A minibinder against methylated-DNA--protein-cysteine methyltransferase

A tryptophan near the end of the target chain is the most distinctive residue of this site, offering a broad ring from a loop beside helices that carry both nonpolar and charged side chains. The target is methylated-DNA--protein-cysteine methyltransferase, a DNA repair protein, from Coprothermobacter proteolyticus.

Target sequence: MKSSERICTYELPFGLWLLLLTDEERLVRTWLQDSKPNAEEIRSGVLKDFLDKYSSGLWEPSFVLNLVDWNMFTEKRAEVYRTLTTAVPMGSTITYGRLGNICNCSPRAVGSYMRTNKFPIIIPCHRVVGQKSLGGYSPEVQWKRVILEWELNNAKSNSGNRTFWSW

The starting binder is a helical miniprotein of 68 residues: SLREEFDRYKKTLSSYGRSFASSMLLVFESNAPLESYERVIASYGGVSSEVLKKTLEMIARLEEERQQ

A model of the two together, with the target as the first chain:
């Protein structure tokens, strides 16, 4: 770990902890675990503001996306991640096939992008599902179910409308 | 098809960013409420008022064609 890198944690409302590796103001990666980390809780900033809103049922990713170095991704991977994050809000899902059709890539490629996502929660790969199944999730598919059920039950909207995206 | 109607605007939308066009297509094909469009626009941070106005005008024309 570089000397400028820091690890913070955030307790999510569904019994998991999110760890955040940052380098100054940039988000390097995130990951989940089901036990309390030995890391200092995030106290302020764009990431905390996003996670507080998320935990309150609001999906507002615009500022946190600026912390991701999009140049680290291939052009197609970046398109898929950004399309997913901006157009599939909390409480909604999309199939691998449909996301691939929208972004002009194969469902297998989408599956690979979701499986190798280094930014869980921030880039919401858990919202991408199979047509007849939940699909996979690293490291534990049961976490995908828990996150999706929580999102469905807690998503909020100022107009009161939910998207009808689902499997 | 609604996808074919969208394609007439795809070059213009893609000039704001490739993922912007894909995000707008997803929202449009899903018959999503206005809030969903606003969320996408806001996610591209600092979209100028000119870009916003043109995007909303295109969406309005696409919605008119959907109703025909």
């Amino acid at each position: 770990m570089k000397s400028s890198e820091r690890i913070c944690t955030y307790e999510l409302p569904f019994g998991l902890w999110l760890l955040l590796l940052t380098d100054e103001e940039r988000l390097v990666r995130t990951w989940l675990q089901d036990s309390k980390p030995n890391a200092e809780e995030i106290r302020s900033g764009v990431l905390k503001d996003f996670l507080d809103k998320y935990s309150s049922g609001l999906w507002e990713p615009s500022f946190v996306l600026n912390l991701v170095d999009w140049n680290m991704f291939t052009e197609k991977r970046a398109e898929v991640y950004r399309t997913l994050t901006t157009a599939v809000p909390m409480g909604s899902t999309i199939t691998y096939g449909r996301l691939g059709n929208i972004c002009n890539c194969s469902p297998r490629a989408v599956g690979s992008y979701m499986r190798t996502n280094k930014f869980p929660i921030i880039i919401p790969c858990h919202r991408v599902v199979g047509q007849k199944s939940l699909g996979g999730y690293s490291p534990e598919v049961q976490w995908k179910r828990v996150i999706l059920e929580w999102e469905l039950n807690n998503a909020k909207s100022n107009s009161g409308n939910r998207t009808f995206w689902s499997w | 098809s609604l996808r074919e109607e969208f394609d007439r605007y795809k070059k213009t939308l893609s000039s704001y960013g490739r993922s912007f066009a894909s995000s707008m297509l997803l929202v449009f094909e899903s018959n999503a409420p206005l809030e969903s469009y606003e969320r996408v626009i806001a996610s591209y941070g600092g979209v100028s008022s000119e870009v916003l106005k043109k995007t909303l005008e295109m969406i309005a024309r696409l919605e008119e064609e959907r109703q025909q």

Its second helix supplies most of the contacts. Each mutant is made from the best design so far, the incumbent, and compared with it. All structures and binding outcomes here are computational estimates, and none has been measured.

1. L25A ranks worse than the starting design. Binder L25, on helix 2, rests against target I102. Alanine probably falls short of that nonpolar partner, although the mutant cannot be placed reliably on the target.

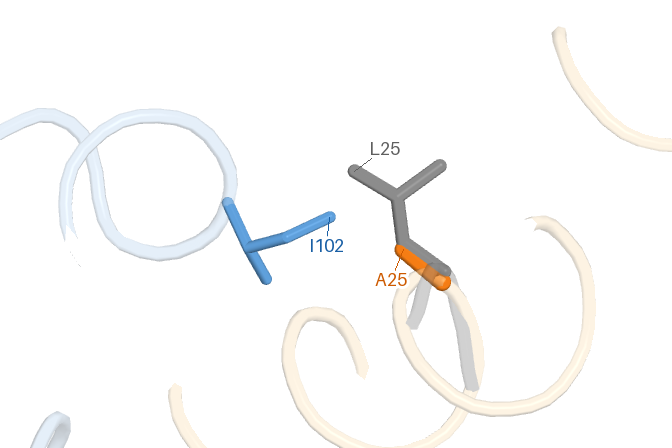
L25A beside target I102, with the old side chain in gray, the new one in orange and target residues in blue. Only one of the repeated predictions is pictured each time, with dashes for its possible hydrogen bonds; the text follows the consensus of the predictions, so the two can differ.

2. With L26I, predicted affinity falls sharply. Binder L26, also on helix 2, sits among target A87, V88, I94, I102 and W165. The new contacts are uncertain, but isoleucine is just as large and branches closer to the backbone, suggesting that shape matters in this hydrophobic pocket.

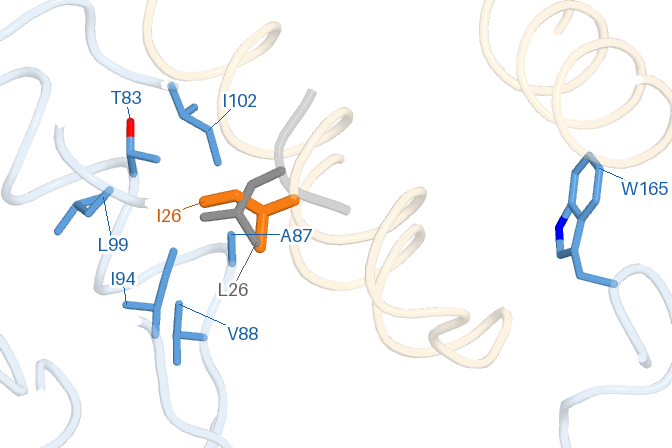
L26I among target residues including A87, V88, I94, I102 and W165.

3. Y44R is inferior by the score. Binder Y44 lies in a loop and leans on target R82 and T86. Arginine removes the ring and may bring like charges together at R82, though no dependable model confirms this.

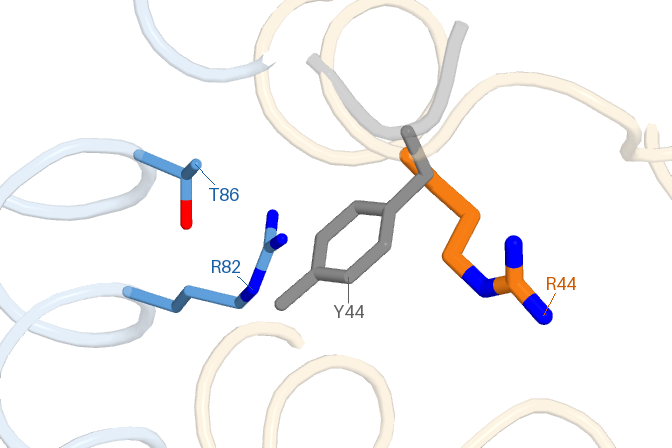
Y44R with target R82 and T86.

4. Predicted binding is greatly reduced by S23M. On helix 2, binder S23 forms a hydrogen bond with target T86. Methionine lacks the hydroxyl and may be too long for the space; where it would settle is unresolved.

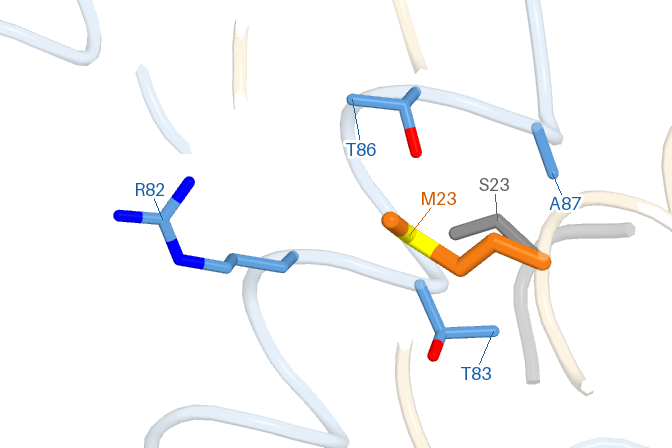
S23M near target R82, T83, T86 and A87.

5. L26V ranks worse. Valine keeps this helix 2 position nonpolar, but probably reaches less deeply than leucine toward target I94 and I102. Without a trustworthy structure, the contacts cannot explain why it costs less than isoleucine.

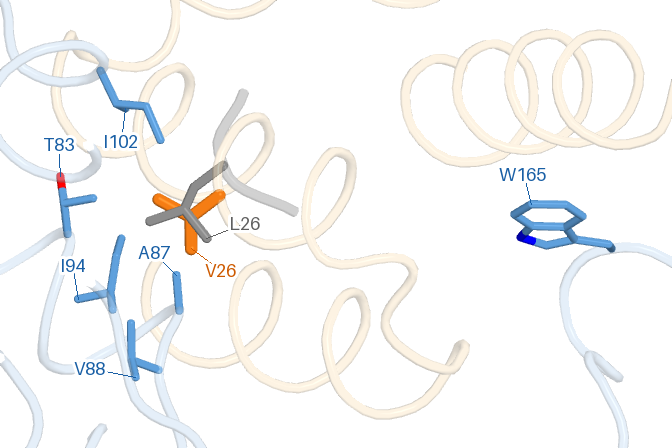
L26V with target T83, A87, V88, I94, I102 and W165.

6. S23D is far inferior by the score, and its binding geometry is uncertain. The serine that bonds to target T86 becomes a carboxylate, which is costly to bury. Together with the methionine result, this suggests a need for something small and neutral.

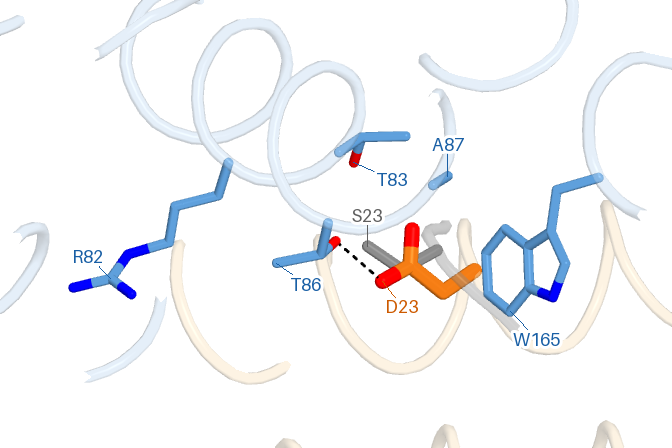
S23D with target R82, T83, T86, A87 and W165.

7. Predicted affinity falls steeply with V40L. Binder V40, on helix 3, touches target A87. Leucine's extra carbon may crowd a close fit, but the mutant yields no reliable arrangement in which to check.

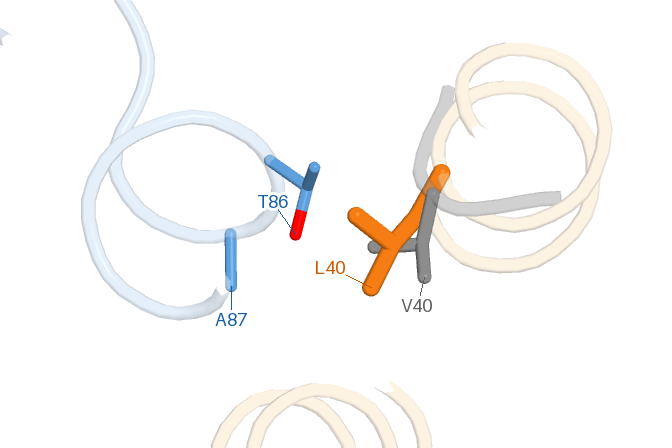
V40L laid onto the earlier design's pose, beside target T86 and A87.

8. A42V ranks below the incumbent. Binder A42, on helix 3, only grazes target S62, and the valine's placement is unclear, so contacts explain little. Valine's weaker preference for helices is one possible cause.

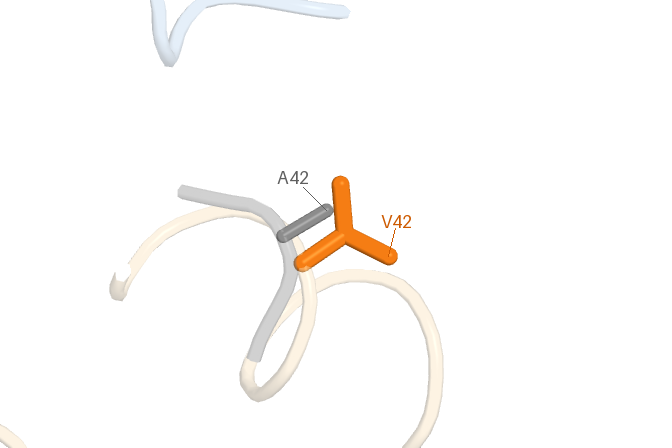
A42V, with no target residue close enough to be drawn.

9. For L26F, predicted binding is strongly reduced. The rigid phenyl ring may overfill the pocket that leucine occupies among target A87, I94 and I102. The modelled complex is too uncertain to show this, but added hydrophobic bulk evidently does not help.

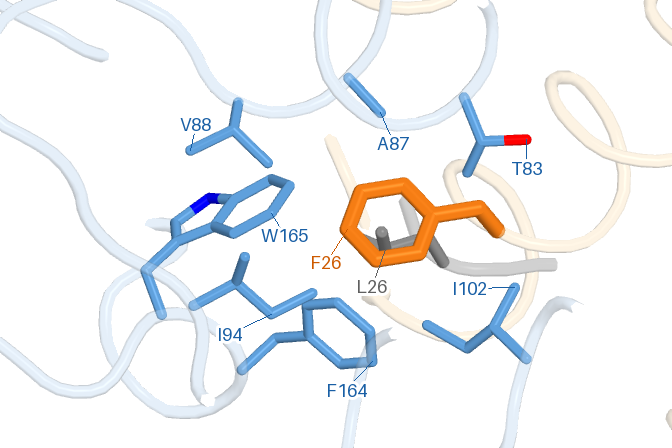
L26F among target residues including A87, I94, I102, F164 and W165.

10. L25S is inferior by the score. A short polar side chain replaces the leucine lying against target I102, and no convincing binding mode emerges. As with alanine, lost nonpolar contact is the likely cost.

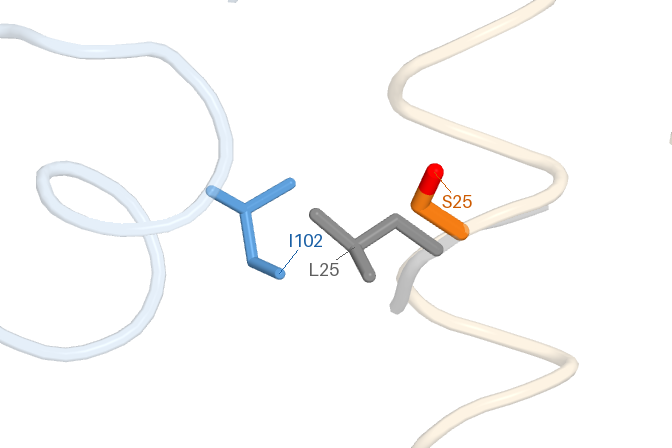
L25S next to target I102.

11. E35L lowers predicted affinity. Binder E35, on helix 3, accepts a hydrogen bond from target S157. Leucine's side chain cannot do so and may suit these polar surroundings poorly, though its own contacts remain unknown.

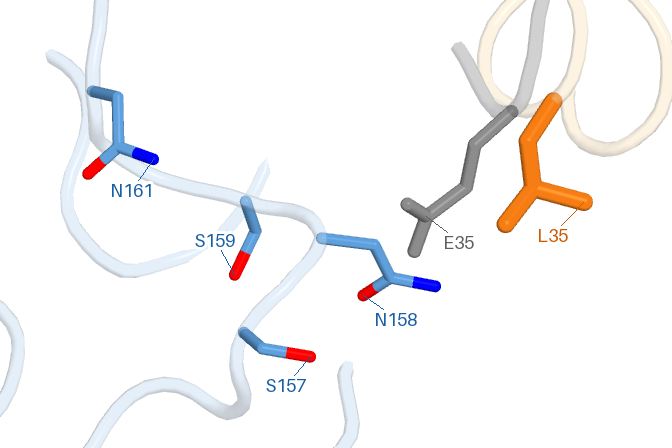
E35L with target S157, N158, S159 and N161.

12. E29H ranks far worse. Binder E29, on helix 2, merely brushes target R98 and I102, and the mutant has no well-defined placement. Losing a negative charge near R98 may matter, but such light contacts do not account for so large a drop.

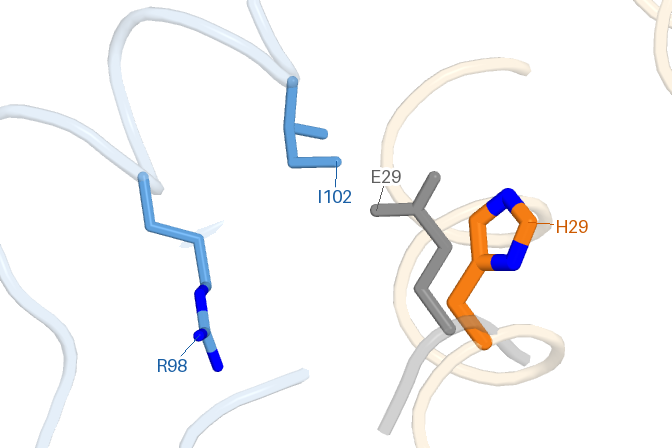
E29H near target R98 and I102.

13. With R18H, predicted binding is much reduced. Binder R18, on helix 2, forms a salt bridge with target E75 and lies along E79. Histidine, shorter and mostly neutral, probably cannot serve this acidic patch, though its position is in doubt. The starting design is still the incumbent.

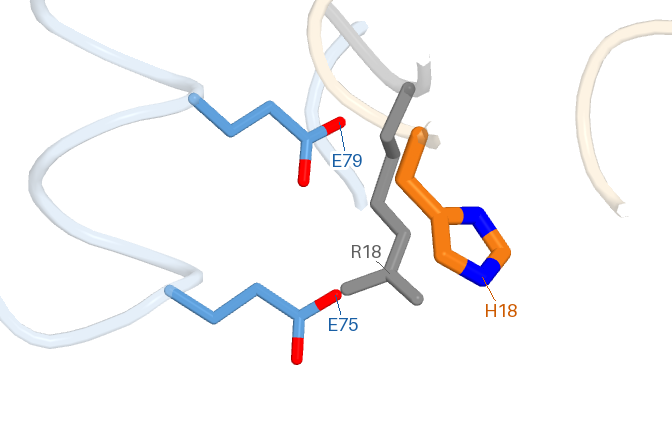
R18H with target E75 and E79.

14. Y44F ranks far better and becomes the incumbent. The loop phenylalanine lies against target R82 and T86, as tyrosine does. Elsewhere, binder K10 gains a salt bridge with target E79 and a hydrogen bond to the backbone of I102, while binder R3 gains one to the backbone of target N101. Binder S19 loses contact with target E79, and binder E35 loses its bond to target S157. Removing the hydroxyl may ease burial of the ring and let the binder settle differently, but the local contacts alone do not explain the gain.

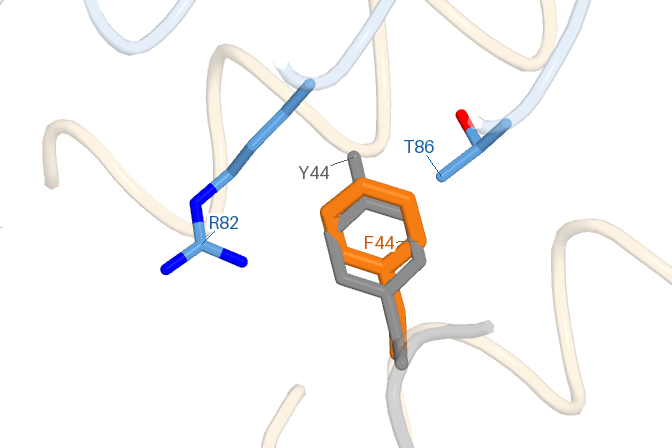
Y44F with target R82 and T86.

15. Predicted affinity rises when Y16E is added to the Y44F design. On helix 2, binder Y16 rests against target R82, whereas glutamate forms a salt bridge with it, a plausible source of the gain. Binder Y37 also picks up contact with target F164, and binder R39 with target W59 and P61, while binder E29 loses its contacts with target R98 and I102. Both mutations are carried forward.

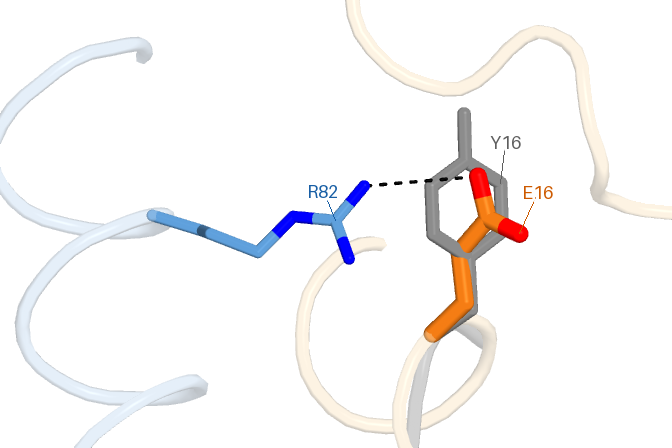
Y16E beside target R82.

16. L26Q is far inferior to the double mutant by the score. In that incumbent, binder L26 contacts target T83, A87, I94 and I102; glutamine keeps all but T83. Hydrogen bonds from binder D7 to target N104 and from binder S30 to target R98 disappear, as does the contact of binder R39 with target W59. A polar amide probably pays to shed water in this largely nonpolar pocket, and the mutation is not kept.

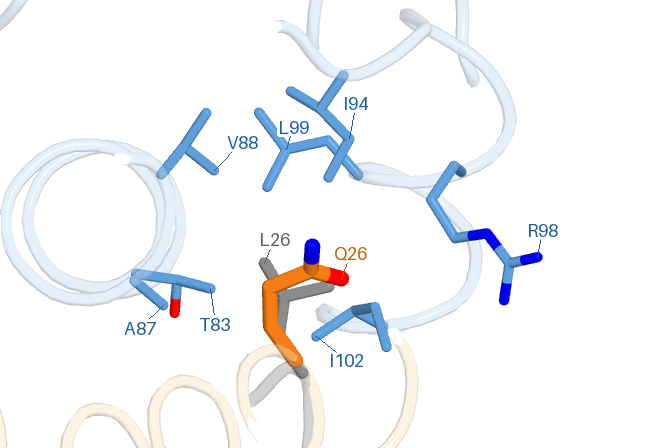
L26Q among target residues including T83, A87, I94 and I102.

The best design overall carries Y16E and Y44F, ranks far better than the start and has a confidently predicted interface: SLREEFDRYKKTLSSEGRSFASSMLLVFESNAPLESYERVIASFGGVSSEVLKKTLEMIARLEEERQQ

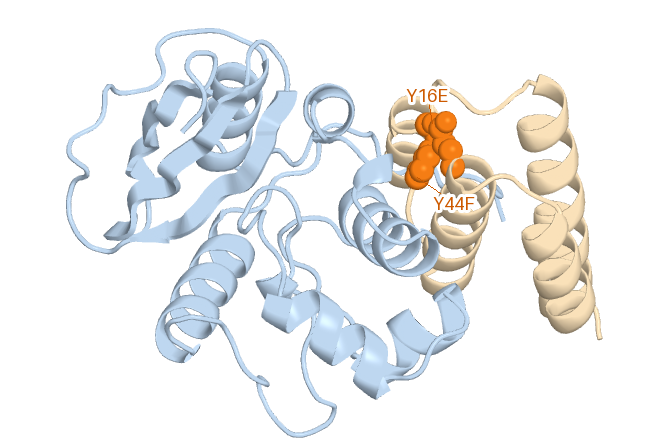
The final complex, with the target pale blue, the binder pale orange and the side chains changed by Y16E and Y44F as orange spheres.

The predictions favor a closely fitted nonpolar center on binder helix 2. Leucine at 26 suits the pocket formed by target T83, A87, I94 and I102 better than the smaller, larger, differently branched and polar alternatives tried, and leucine at 25 covers target I102. Near target T86 and A87, the preference is for compact binder residues: a hydrogen-bonding serine at 23 and valine at 40.

Around this center, the predictions favor complementary charge: binder R18 against target E75 and E79, binder K10 against E79, and binder E16 against target R82. Binder position 44 does best with an aromatic ring lacking a hydroxyl, and the glutamates at 29 and 35 are worth keeping, for less clear reasons. Target F164 and W165 meet binder residues including F28, L34, Y37 and part of helix 4, whose preferences remain untested. The changes to avoid, by these predictions, are reshaping the leucines, adding bulk at 23 or 40, branching at 42, removing the positive charge at 18 and placing one at 44.